The target is Nlp, a putative transcriptional regulator from Hyphomicrobiales.

Target sequence: MAKPQKWDRHAILGELRRRGMTLTRLAELNNVSPGGFRTIWTRPNSNSESIIAAFLEVPVETLFPDRYPKSRSTVLAPEFLDAKTKAAA

Starting nanobody, numbered sequentially along the chain: EVQLVESGGGVVQPGGSLRLSCAASGFTSSGGILYWYRQAAGIERELIASIYGSDFTNYVDSVKGRFTISRDNSENTMYLQMNSLRAEDTGLYYCAKINKRLARIAGLRPRELLVWGQGTLVTVSS

Backbone model:
Amino acid sequence: MAKPQKWDRHAILGELRRRGMTLTRLAELNNVSPGGFRTIWTRPNSNSESIIAAFLEVPVETLFPDRYPKSRSTVLAPEFLDAKTKAAA
Amino acid sequence: EVQLVESGGGVVQPGGSLRLSCAASGFTSSGGILYWYRQAAGIERELIASIYGSDFTNYVDSVKGRFTISRDNSENTMYLQMNSLRAEDTGLYYCAKINKRLARIAGLRPRELLVWGQGTLVTVSS
């Protein structure tokens, strides 16, 4: 198992490349815009994230932990009043 | 040694339904993405739907709400339920899978990475 301990941008791109895949090839295989795929690092897109997760066979929450399940967010204030948010405690 | 066999095609009236099957042999389908493509006369094959596991599905806009892709991993079978069929859905329907061994070969184009079935014909006519 050569999976990284942390899935950041470089780890995701590196694992894709190790498997012979690129974001462009994966986008073309799935009929999605390569441009929309390349911006995934700054603009969340659940469709693109799911496609990458499916190819890598890794849960999307594991690949993008800051985007799923949206538990870590400064915009959760209205619905966030749970005891799990340690910074707000 | 991966083989994909489509079935379930036929002639149906507009508004009708068909259920296509894709039987896979020579591999387990649990870890990979499976695709449905279609090809109308005079047009290149086009992706219409994909599935990973049982939960992650994607559809092109032209089939959203009418087609449902699903998978039975215990039988190595993928399905495409097609409802509210229209004349524009007429074509040859293929299932496909990425061959991960081919993906490691530099220089292959994306479609060259796919293993294809033989296709099953769907005709929607009144």

All structures and outcomes here are computed rather than measured, so real binding may differ.

## Mutant 1: R104Y

What does R104Y do to the strength of the complex? Nothing notable is predicted. The starting binder cannot be placed reliably on the target. The new Tyr104, in the binder's CDR3 loop, rests against target Arg19, but this brings no clear benefit, and the starting sequence remains the working design.

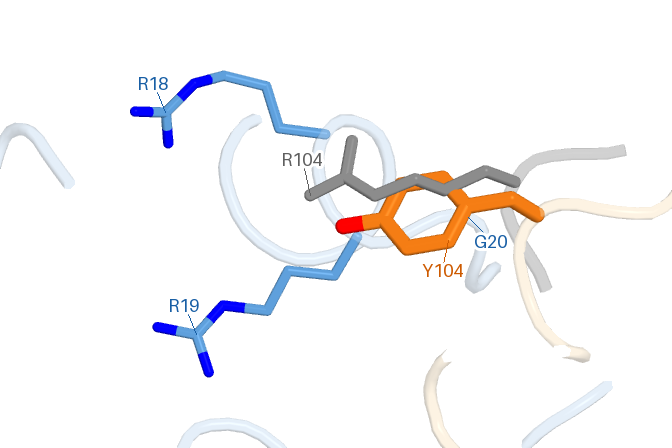
R104Y near target Arg18, Arg19 and Gly20, with the old side chain gray, the new one orange and target residues blue. Each close-up shows one of several predicted models, with close polar atoms joined by dashes; a bond that most other predictions lack is treated as absent in the text.

## Mutant 2: G31T

Is G31T better, worse or the same for binding? About the same, by prediction. With either glycine or threonine at this CDR1 position, the binder's placement is too uncertain to read contacts from. The mutation is dropped.

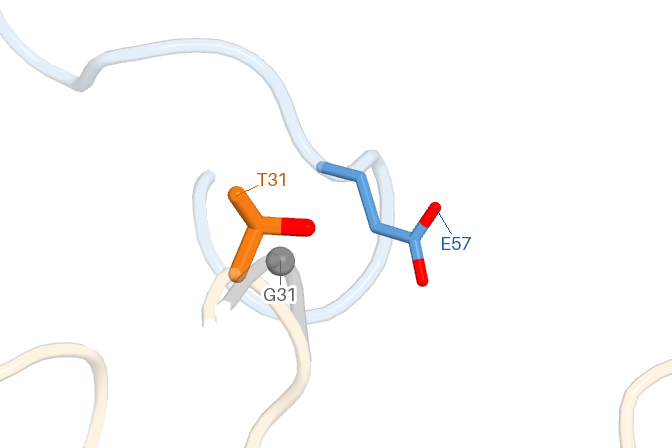
G31T near target Glu57, with the old binder laid onto the new pose.

## Mutant 3: I33L, Y52G, N58F, I98N

Would you expect I33L, Y52G, N58F and I98N to destabilise the complex? Yes, the modelled complex is likely less stable. The mutations span all three binding loops, but neither design has a dependable pose, so contacts cannot explain the loss. None is kept.

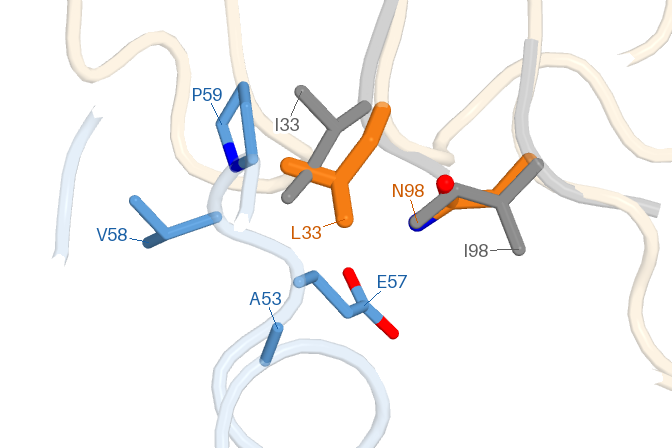
I33L and I98N near target Ala53, Glu57, Val58 and Pro59, with the old binder laid onto the new pose.

## Mutant 4: G31R

Is G31R positive, negative or neutral for predicted affinity? Positive, most likely. The previously unsettled binder now takes a defined position, with Arg31 against target Glu57. A long, positive side chain plausibly suits this acidic neighbour in a way that glycine and threonine cannot. This becomes the working design.

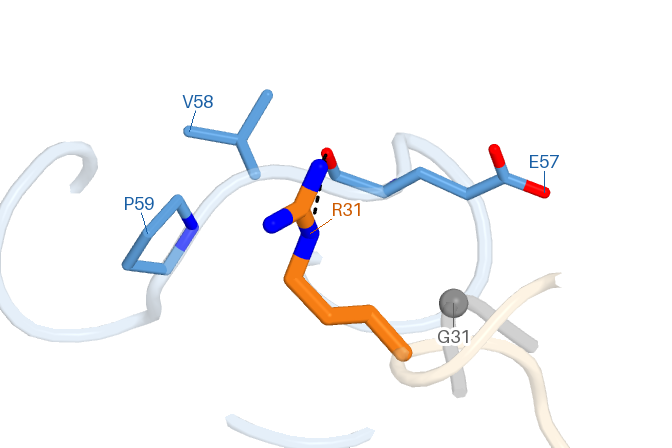
G31R near target Glu57, Val58 and Pro59, with the old binder laid onto the new pose.

## Mutant 5: L113V

What's the binding verdict on L113V? No real change is expected. In CDR3, Leu113 lies against target Arg25, while the shorter valine meets target Leu29. Binder Pro110 picks up Arg25 and binder Arg104 leans on target Arg19, so the rearranged contacts may simply balance out. Leucine stays.

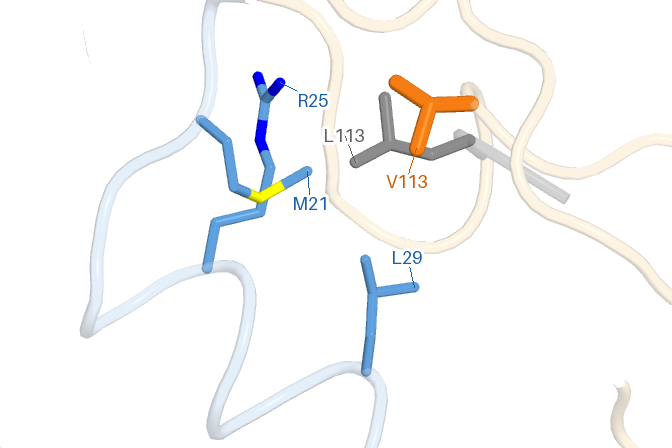
L113V beside target Met21, Arg25 and Leu29.

## Mutant 6: Y35K

Is the binder improved by Y35K? It appears not; predicted binding is far worse. Binder Tyr35 both packs against target Asn30 and hydrogen bonds to it, whereas the mutant has no reliable pose. A flexible, charged lysine probably cannot replace a flat ring that holds its hydroxyl in place. Tyrosine stays.

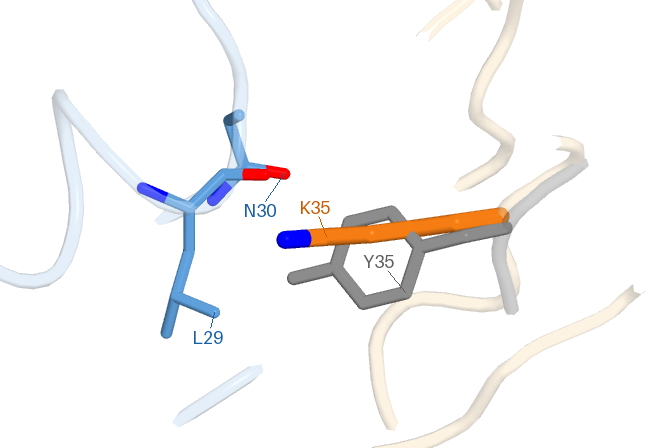
Y35K near target Leu29 and Asn30, with the mutant laid onto the earlier pose.

## Mutant 7: S50D, Y52F, L113F

What do S50D, Y52F and L113F do to the complex? They are predicted to weaken it greatly. Beforehand, binder Ser50 grazes target Asn30, Tyr52 sits on target Ala54 and Leu113 on target Arg25. Afterwards, no convincing arrangement emerges. The added charge, missing hydroxyl or extra bulk could each be responsible, and all three mutations are discarded.

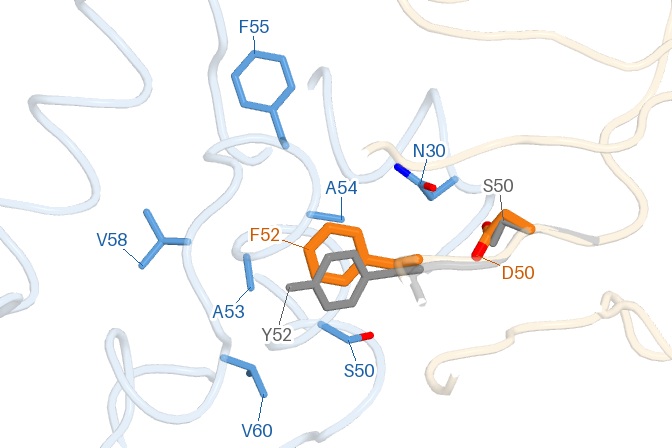
Y52F and S50D near target Asn30, Ala54 and Phe55, with the mutant laid onto the earlier pose.

## Mutant 8: N58S, K100R, L114R

Is the mutant with N58S, K100R and L114R better, worse or the same? Far worse, by prediction. In the working design, Asn58 hydrogen bonds to the backbone of target Asn30, Lys100 forms a salt bridge with target Glu57, and Leu114 covers target Leu29. The mutant loses its defined pose and is set aside. Putting a charge against greasy Leu29 or shortening Asn58 could hurt, though neither is tested alone.

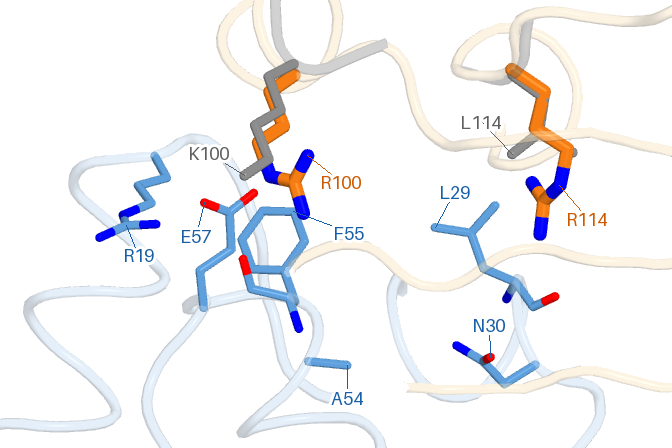
K100R and L114R near target Arg19, Leu29 and Glu57, with the mutant laid onto the earlier pose.

## Mutant 9: F56I, K100R, R104P

Would you expect F56I, K100R and R104P to destabilise the complex? No, the modelled complex is likely stabilised. Like the lysine before it, binder Arg100 pairs with target Glu57 while sitting near the like charge of target Arg19. It also packs against target Phe55 and hydrogen bonds to its backbone, a job suited to arginine's broad tip.

Binder Ile56 keeps phenylalanine's contact with target Ser50. Pro104 settles on target Gly20, where arginine only brushed the surface, and may stiffen CDR3. Binder Tyr52 also gains packing and a hydrogen bond with target Asn30. The credit cannot be divided, and all three join the working design.

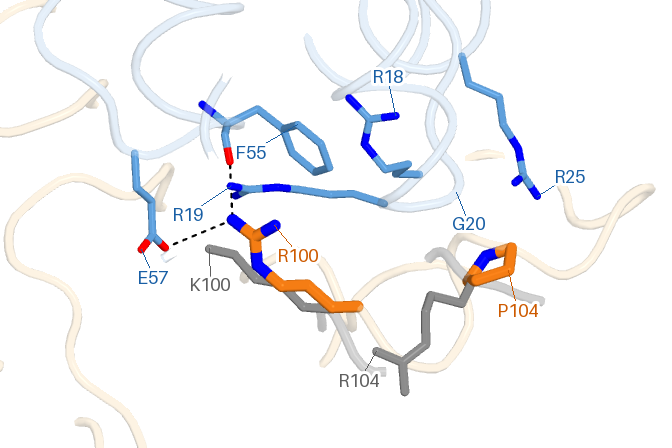
K100R and R104P near target Arg19, Gly20, Phe55 and Glu57.

## Mutant 10: I33V, P104Y, I105E, P110H

How do I33V, P104Y, I105E and P110H rate for predicted affinity? Strongly negative, most likely. Binder Ile33 had covered target Ala54 and Phe55, Pro104 met target Gly20, the Ile105 backbone bonded to target Arg25, and Pro110 lay on target Glu28 and Leu29. The mutant cannot be placed with confidence. Trimming a hydrophobic contact while removing loop-stiffening prolines may explain this. None is kept.

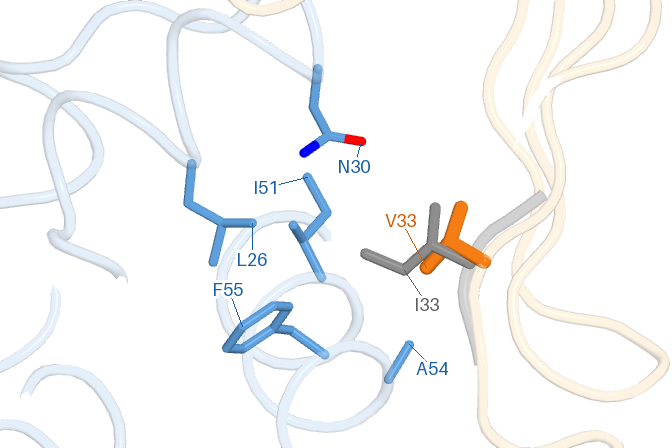
I33V near target Ile51, Ala54 and Phe55, with the mutant laid onto the earlier pose.

## Mutant 11: G32S

What's the verdict on G32S? Unfavorable: weaker binding is expected. Binder Gly32 skims target Ala54 and Glu57, while serine skims only Ala54. New contacts appear elsewhere, but Ile33 loses target Phe55, Leu47 loses target Asn31, and Tyr52 loses its hydrogen bond to target Asn30. The cost seems to come from this wider shift, and glycine stays.

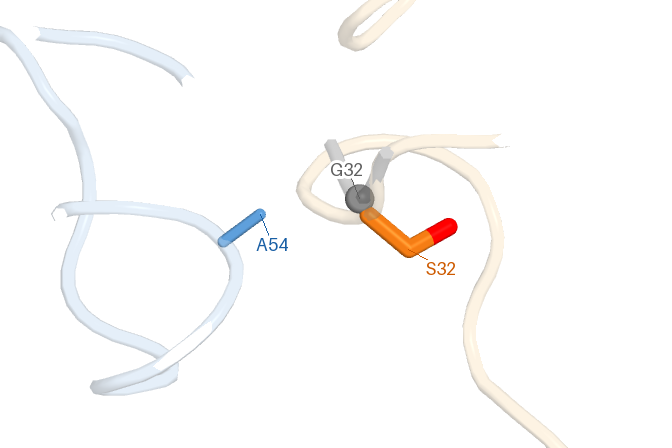
G32S near target Ala54, with the old binder laid onto the new pose.

## Mutant 12: T28I, A106S, L108D

Is the binder improved by T28I, A106S and L108D? It appears so in the prediction. Binder positions 28 and 106 make no lasting target contact before or after. Position 108 keeps its backbone hydrogen bond to target Arg25, while Ala103 loses its own. These contacts do not explain the gain, although a negative aspartate near Arg25 is chemically sensible. All three carry forward.

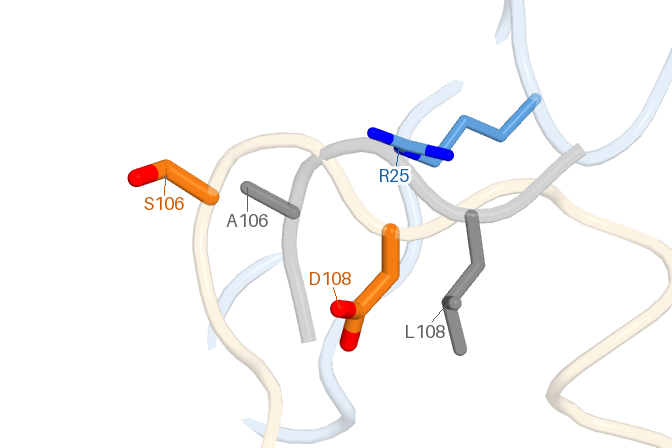
L108D and A106S near target Arg25.

## Mutant 13: I56S

What does I56S do to the strength of the complex? It is predicted to weaken it. Ile56 in CDR2 presses against target Ser50, which the smaller serine hardly reaches. Since phenylalanine also made this contact, the position seems to need nonpolar bulk. Isoleucine stays.

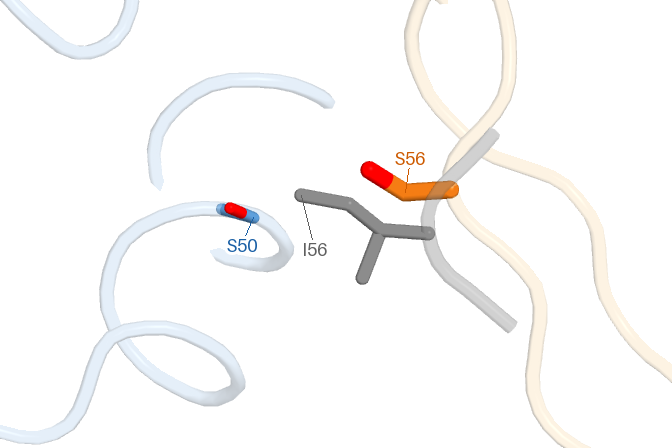
I56S beside target Ser50.

## Mutant 14: N99P

Is N99P better, worse or the same for binding? The computed result is about the same. Neither residue at this CDR3 position steadily touches the target. Binder Arg100 no longer sits close to target Arg19, but easing that potential repulsion brings no evident reward. The working design is unchanged.

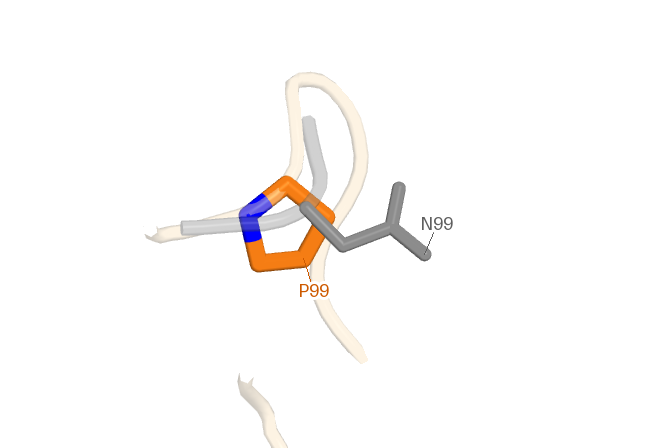
N99P, with no target residue close enough to draw.

## Mutant 15: S54D, D55S, A103S, I105S

Would you expect S54D, D55S, A103S and I105S to destabilise the complex? No, it is predicted to become more stable. None of the old residues holds a steady target contact, and of the new ones only Ser103 brushes target Arg25. However, binder Ser106 gains a backbone hydrogen bond to Arg25, Leu113 gains packing on target Leu29, and Arg100 is no longer near target Arg19. The benefit may therefore be indirect, through loop shape. All four are kept.

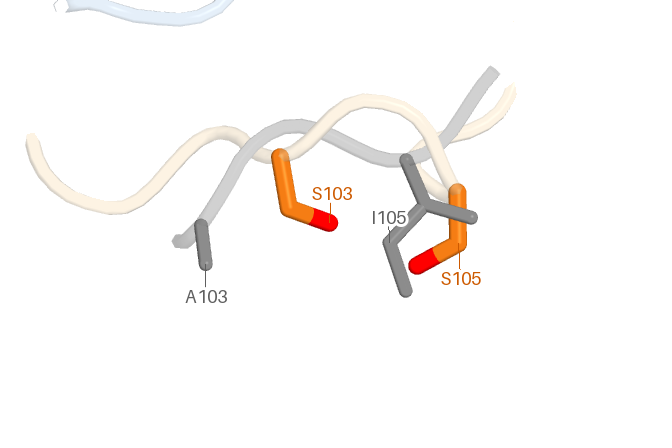
I105S and A103S, with no target residue close enough to draw.

## Mutant 16: R31V, G32K, G53F, L113K

Are R31V, G32K, G53F and L113K together positive, negative or neutral for predicted affinity? Neutral, most likely. Val31 gives up arginine's packing on target Glu57, Val58 and Pro59. Where the glycines made only glancing contact, Lys32 now lies on target Ala54 and Glu57, and Phe53 on target Ala53 and Ala54. Lys113 leaves target Arg25 and Leu29 to meet Met21 and hydrogen bond to the Gly20 backbone. Gains and losses seem to cancel, with Lys32 perhaps standing in for Arg31. The mutations are not adopted.

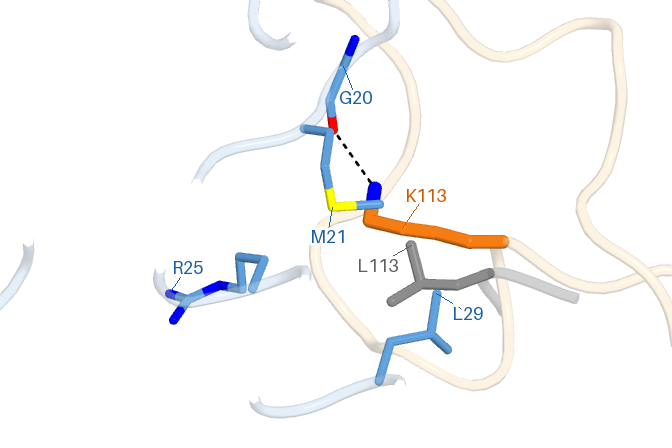
L113K near target Gly20, Met21, Arg25 and Leu29.

## What this target wants

The best design overall is mutant 15, predicted to bind far better than the start and with a confidently modelled interface. It carries T28I, G31R, S54D, D55S, F56I, K100R, A103S, R104P, I105S, A106S and L108D.

Final sequence: EVQLVESGGGVVQPGGSLRLSCAASGFISSRGILYWYRQAAGIERELIASIYGDSITNYVDSVKGRFTISRDNSENTMYLQMNSLRAEDTGLYYCAKINRRLSPSSGDRPRELLVWGQGTLVTVSS

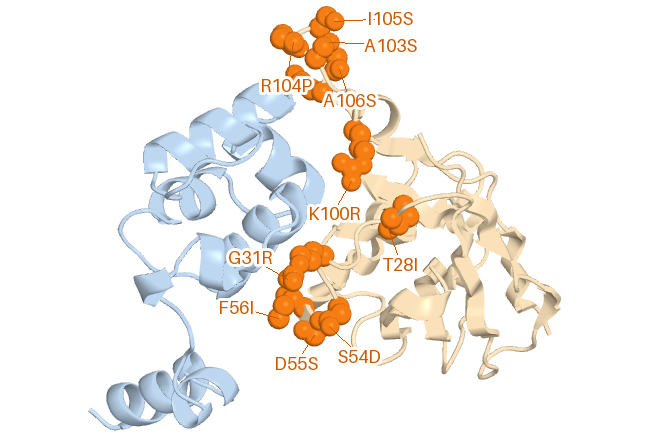
The final complex, with the target pale blue, the binder pale orange and side chains that differ from the start as orange spheres.

The predictions favor nonpolar side chains over the target's helices: binder Ile33 on Ala54 and Phe55, Ile56 on Ser50, and Ile98, Pro110, Leu113 and Leu114 around Leu29. They favor tyrosines at binder positions 35 and 52, whose rings pack against target Asn30 while also hydrogen bonding to it.

Around this core, they favor complementary charge, with binder Arg31 against target Glu57 and binder Asp108 forming a salt bridge with target Arg25 in the final model. The CDR3 backbone also bonds to Arg25, so loop shape probably matters too.

The clearest things to avoid, each predicted to weaken binding on its own, are lysine at binder position 35 and serine at 32 or 56. Combined mutations suggest caution, with less certainty, about replacing Ile33, Tyr52, Asn58 or Pro110, or putting a charge at binder position 50 or 114.